The target was a PepSY domain-containing protein from Hyphomicrobiaceae: MVLAPDDIVAIEGLLGQAKGEPGAVDAVRAQFPDLSMTRCDQSDVDAEDPFREYPDFNLYLVDGTDHCWRLTADPSAATGIVIAKKWGQS

The starting nanobody, numbered sequentially along its chain: QVQLQESGGGLVQAGGSLRLSCAASGSDSYISTMGWYRQAPGKQRELVAHSGRRRAPVYADSVKGRFTISRDNAKNTVYLQMNSLKPEDTAVYYCNARALTREPRAEDYWGQGTQVTVSS

This is the structural model for those sequences.
């Protein structure tokens, strides 16, 4: 299911208040327990532009509407998220 | 979720060439890196080569200059061109892919392996 615009705004707010990548994952998982969320290293997705950058991780959106996952910056197509930890950050 | 199918192995004389192919299939996945590992009898599995979507390929020292990895991202397929083959290249070659799926973290996936045998 495509994420509602209000949900994406809420996710950005949770991520913006988090202390580091583990805190961001915990905050989103607590509020959105059914959300498709995958963690990876930034190097796993370095060919793609992030939707939003944070100090020690980046947020990517997933367009899974046709079952061929694409990383996207378009929130109107988002069905899930990826949180990518940056090199040299804790 | 991600399935890998190798092809192109076989028997070849020393100095010969082979080209391995590996196609990734599966829904709800984003394939980040693909590569090749090999395992000879009595030895541990070792990296041969791997390639990301944008970064330069990485090769084991023992194959540099002889093997070339290439990748077709539209087909989620990786190739290994093996030239100037030596008997010590004899091994089972395994395809590897690192992928994002519905799992909580990115994971590595492995093929069943394809035998490469180099006779002197």

All structures and effects described here came from computer prediction, and none was measured.

## Design 1: Arg53 and Ala106

The nanobody received tyrosine in place of Arg53, which rested against the target's Ala47 from CDR2, and lysine in place of Ala106, a CDR3 residue hydrogen-bonded backbone to backbone with the target's Arg39. Predicted affinity was far lower than for the starting design. No reliable binding arrangement emerged, and neither mutation could be blamed individually.

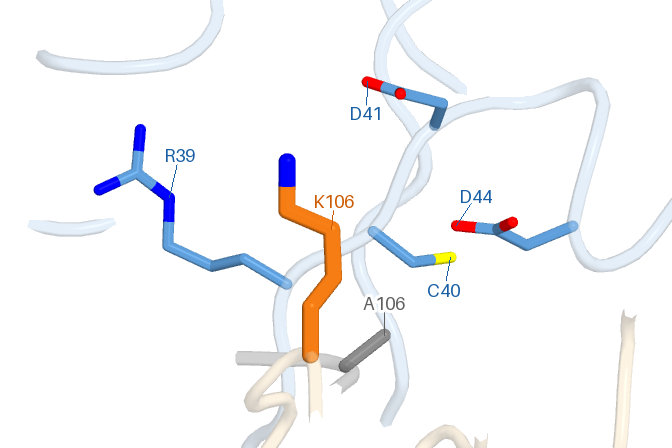
Lysine in place of Ala106, overlaid on the earlier pose near target Arg39, Cys40, Asp41 and Asp44, with the old side chain gray, the new one orange and target residues blue. These views use one predicted model apiece and draw its polar contacts as dashes; the discussion ignores those that don't recur across predictions.

## Design 2: Arg53 and Leu100

This design had lysine in place of Arg53, beside the target's Ala47, and valine in place of Leu100, which nestled among the target's Cys40, Asp44, Val45, Trp69 and Val82. It was predicted to bind much worse than the start and could not be placed confidently. Valine may have been too short for that largely hydrophobic patch, but its effect was not isolated.

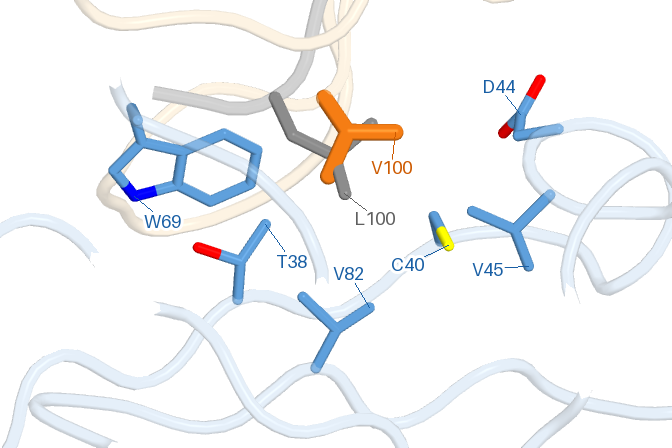
Valine in place of Leu100, with target Cys40, Asp44, Val45, Trp69 and Val82.

## Design 3: Arg105

Tyrosine went in place of Arg105, a CDR3 residue lying against the target's Arg39 despite their shared positive charge. The result was expected to be a far weaker binder, with an uncertain pose. Removing the repulsion was apparently not enough, and a rigid ring may have fitted poorly where a flexible chain had been.

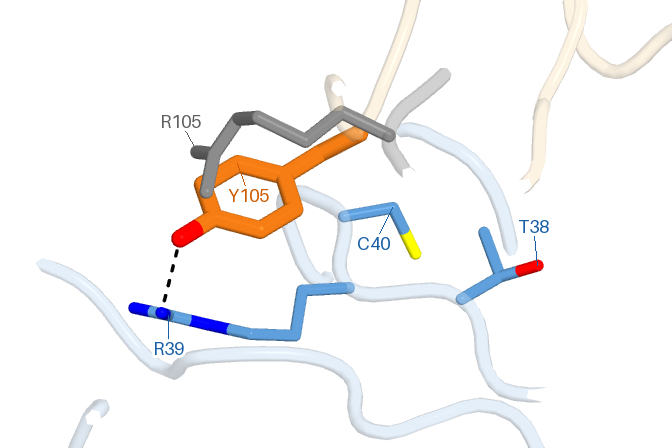
Tyrosine in place of Arg105, with target Thr38, Arg39 and Cys40.

## Design 4: Ser32

In CDR1, glutamine was tried in place of Ser32, which touched Asp44 in a short target helix. Predicted affinity fell sharply. The complex was too uncertain to read contacts from, but there may have been room only for a small side chain.

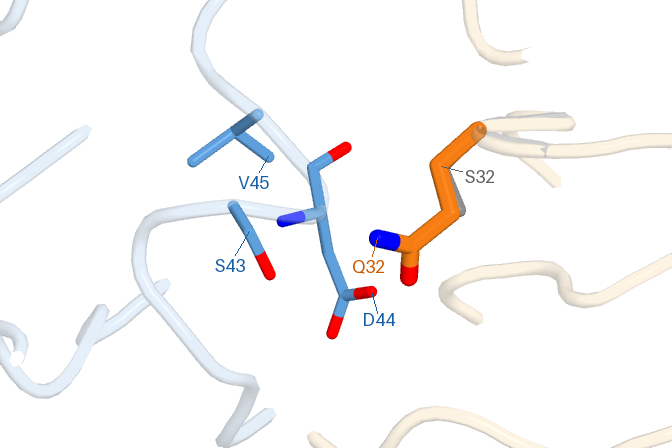
Glutamine in place of Ser32, overlaid on the earlier pose with target Ser43, Asp44 and Val45.

## Design 5: Arg53

Lysine in place of Arg53, next to the target's Ala47, now appeared alone. This design was predicted to bind far worse than the start and had no dependable pose. One modest contact did not explain such a loss from a mutation that kept the charge. It did mean that design 2 said little about valine at nanobody position 100.

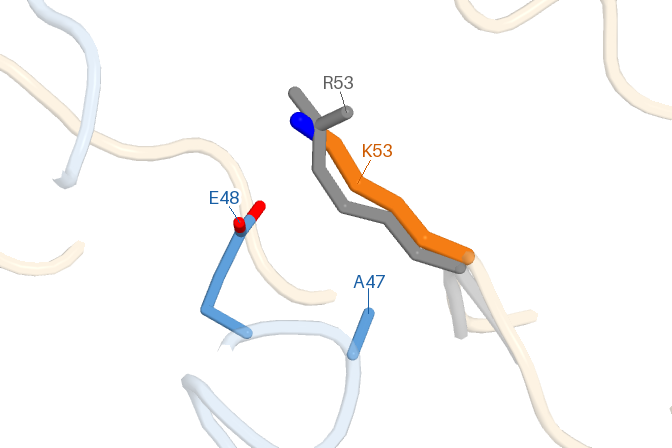
Lysine in place of Arg53, overlaid on the earlier pose with target Ala47 and Glu48.

## Design 6: Tyr30

Next came leucine in place of Tyr30, a CDR1 residue that lay against the target's Val45, Glu48 and Leu71 and hydrogen-bonded to that glutamate. A much weaker binder was expected, and its position on the target was unresolved. Leucine kept the hydrophobic character but probably could not replace a flat ring with a polar tip.

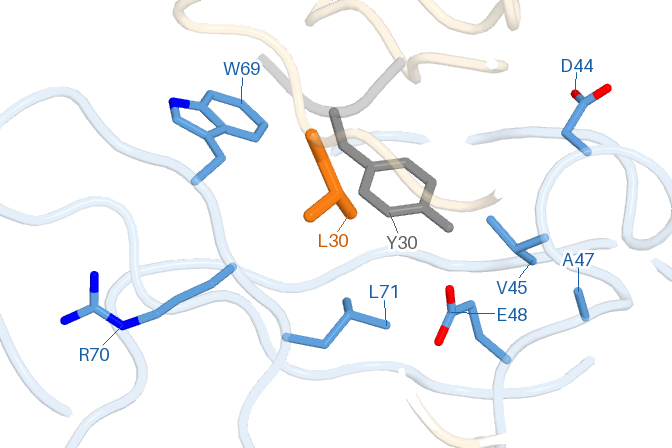
Leucine in place of Tyr30, with target Val45, Glu48, Trp69 and Leu71.

## Design 7: Glu103

The mutation was glycine in place of Glu103, whose backbone hydrogen-bonded to the target's Thr38. Predicted affinity was far lower, and no convincing complex formed. Glycine can make the same backbone bond, so its flexibility may have unsettled the shape of CDR3.

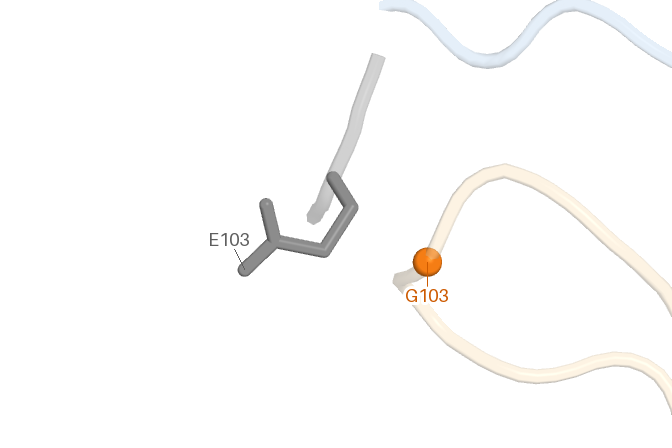
Glycine in place of Glu103, with no target residue near enough to be drawn.

## Design 8: Ser29 and Arg98

Tryptophan went in place of Ser29, which grazed the target's Trp69, and histidine in place of Arg98, which formed a salt bridge with the target's Asp44. The pair was predicted to bind much worse, without a trustworthy pose. Histidine, shorter and mostly neutral, would be a poor partner for aspartate, though the bulky tryptophan could also have been responsible.

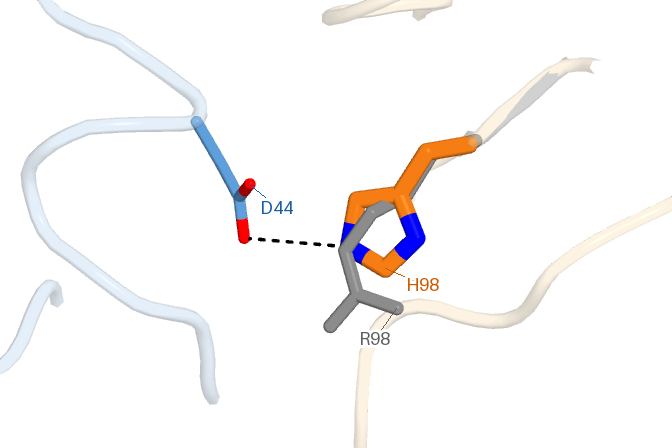
Histidine in place of Arg98, with target Asp44.

## Design 9: Thr101 and Pro104

This design carried arginine in place of Thr101, which only brushed the target's Thr38 and Trp69, and arginine in place of Pro104, whose backbone paired with that of the target's Arg39. It was expected to be a far weaker binder and found no clear placement. Added positive charge or the loss of proline's rigidity might have hurt, but the mutations were not separated.

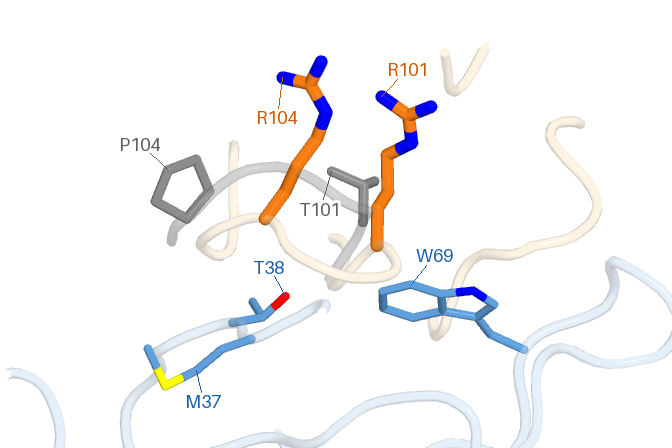
Arginines in place of Thr101 and Pro104, overlaid on the earlier pose with target Met37, Thr38 and Trp69.

## Design 10: Thr101

Proline was tried in place of Thr101, at the fringe of the target's Thr38 and Trp69. Predicted affinity dropped steeply, leaving the pose in doubt. Proline restricts the backbone and lacks an amide hydrogen, either of which could have disturbed CDR3 along the target's strand.

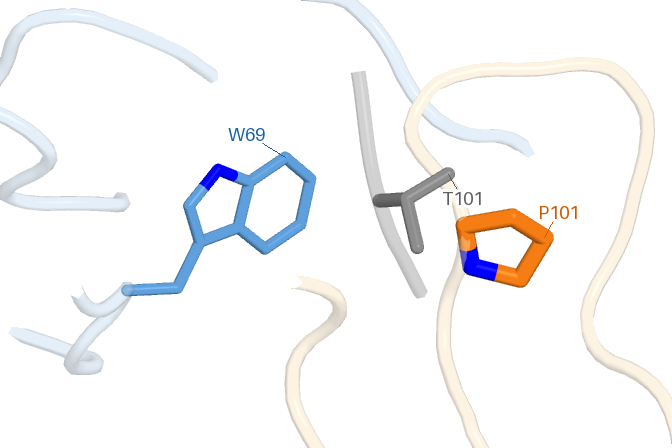
Proline in place of Thr101, with target Trp69.

## Design 11: Arg102

Serine went in place of Arg102, which leaned on the target's Trp69. Predicted affinity was about the same, and the starting design remained the running best. The serine made only glancing contact with the target's Thr38 and Trp69, suggesting that the arginine's packing had contributed little.

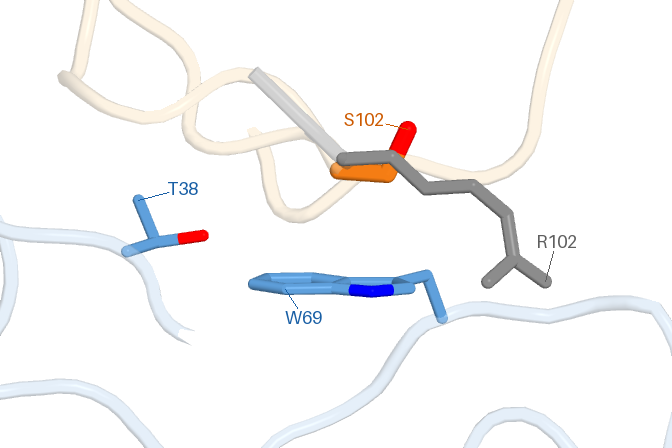
Serine in place of Arg102, with target Thr38 and Trp69.

## Design 12: Asp28 and Arg54

Alanine went in place of Asp28, a CDR1 residue just within reach of the target's His67 and Trp69. With it came valine in place of Arg54, which touched the target's Ala47 and hydrogen-bonded to the backbone of its Asp46 and Ala47. This design was predicted to bind better and became the running best, carrying both mutations forward.

Ala28 settled against the target's Cys68 and Trp69, while Val54 kept the contact with target Ala47 without the hydrogen bonds. The nanobody's Arg102 also gained a hydrogen bond to the backbone of target Gly64. A small nonpolar residue may have suited the tryptophan's surroundings better than aspartate, though neither mutation was tested alone.

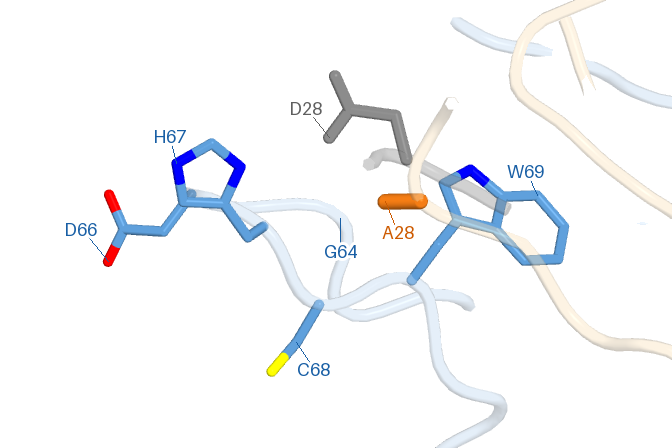
Alanine in place of Asp28, with target His67, Cys68 and Trp69.

## Design 13: Arg105

Building on design 12, glutamate was put in place of Arg105, which still faced the target's Arg39. Predicted affinity was higher, making this the running best. Glu105 packed against that arginine and formed a salt bridge with it, although the nanobody's Arg55 lost its packing on target Asp46. The likely benefit was turning repulsion into attraction, which neutral tyrosine could not do.

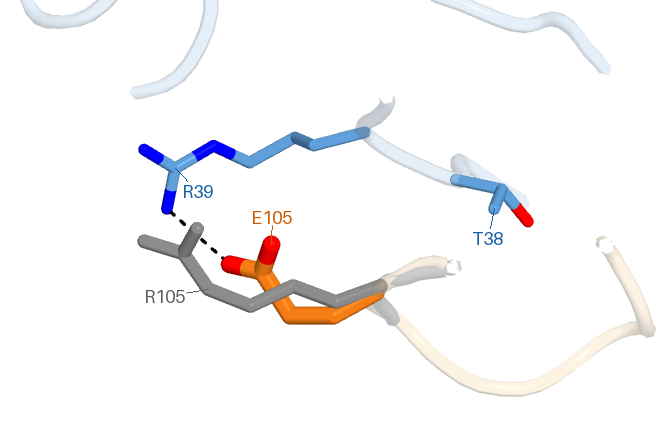
Glutamate in place of Arg105, with target Thr38 and Arg39.

## Design 14: Tyr30

Arginine was tried in place of Tyr30, which now touched the target's Val45, Glu48, Trp69 and Leu71 and retained its hydrogen bond to the glutamate. The design was expected to be a much weaker binder than the running best, and its pose was unreliable. Arginine could in principle pair with glutamate, but like leucine it lacked the ring that seemed to suit this surface.

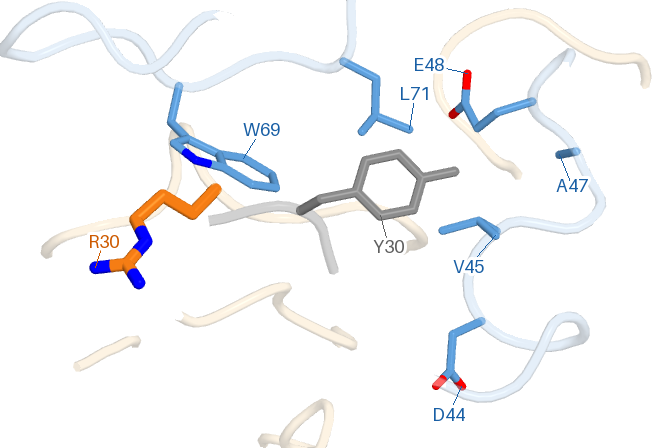
Arginine in place of Tyr30, with target Val45, Glu48, Trp69 and Leu71.

## Design 15: Thr101

Serine went in place of Thr101, whose backbone by now hydrogen-bonded to the target's Thr38. The design was predicted to bind better and took over from design 13 as the running best. Ser101 kept that bond, while the nanobody's Tyr30 lost contact with target Val45. These contacts did not account for the gain, though a smaller side chain may have eased the loop's fit.

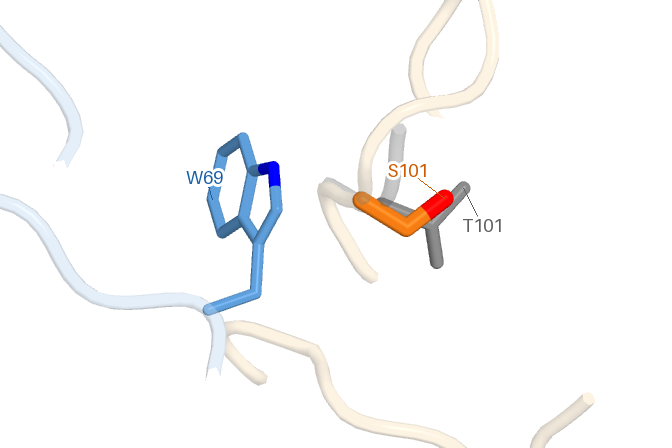
Serine in place of Thr101, with target Trp69.

## Design 16: Arg53

Lysine in place of Arg53, still against the target's Ala47, was revisited on the new running best. Predicted affinity was essentially unchanged, and the mutation was not kept. Lys53 held the same contact, and the nanobody's Tyr30 regained target Val45. The contrast with design 5 suggested that the intervening mutations had made the interface more tolerant.

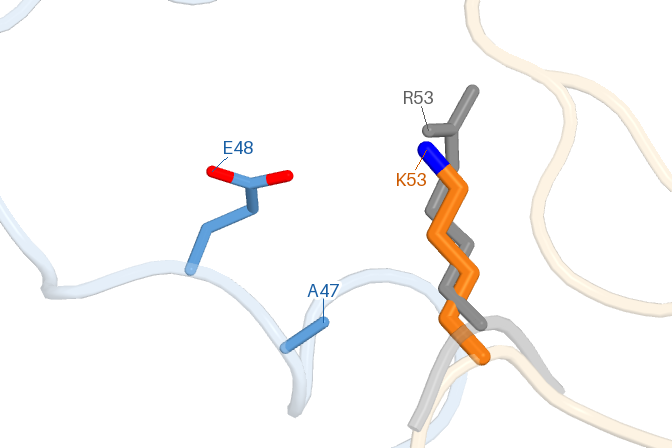
Lysine in place of Arg53, with target Ala47 and Glu48.

## Design 17: Arg53

Phenylalanine was put in place of Arg53, the neighbor of the target's Ala47. This design was predicted to bind far worse than the running best, with no credible pose. The target's loop here was acidic, so losing the positive charge may have mattered, as may the ring's bulk.

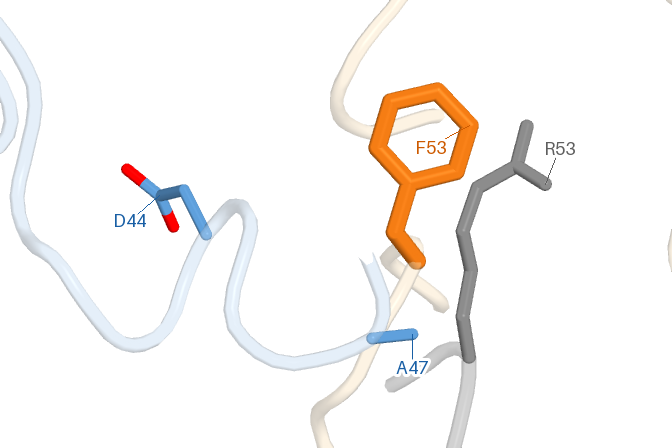
Phenylalanine in place of Arg53, with target Asp44 and Ala47.

## What the predictions favored

Design 15 was the best overall, with a confidently modelled interface and far higher predicted affinity than the start. It combined Ala28, Val54, Ser101 and Glu105: QVQLQESGGGLVQAGGSLRLSCAASGSASYISTMGWYRQAPGKQRELVAHSGRVRAPVYADSVKGRFTISRDNAKNTVYLQMNSLKPEDTAVYYCNARALSREPEAEDYWGQGTQVTVSS

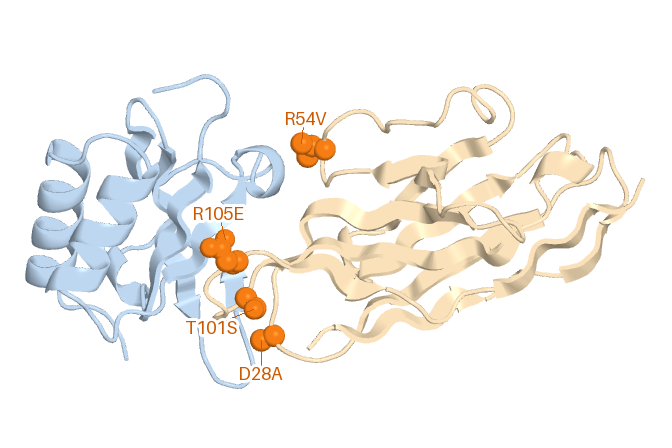
The final complex, with the target pale blue, the nanobody pale orange and side chains that differ from the start as orange spheres.

The predictions favored a CDR3 whose backbone, at positions 101, 103, 104 and 106, hydrogen-bonded along the target's Thr38 and Arg39. Serine suited nanobody position 101, while proline there or glycine at 103 lowered predicted affinity. Charges were best matched: Glu105 with target Arg39, Arg98 with target Asp41 and Asp44, and Arg55 with target Asp46.

Around the target's Trp69, the favored nanobody offered Leu100, a small Ala28 and the ring of Tyr30, which also hydrogen-bonded to target Glu48. Evidence for positions 28, 98 and 100 came only from paired mutations, and position 55 was never varied. The predictions also favored a small residue at nanobody position 32 and a positive one at 53, most safely arginine, while 54 accepted valine and 102 tolerated serine. They argued against aromatic rings at 53 and 105, glutamine at 32, and giving up Tyr30.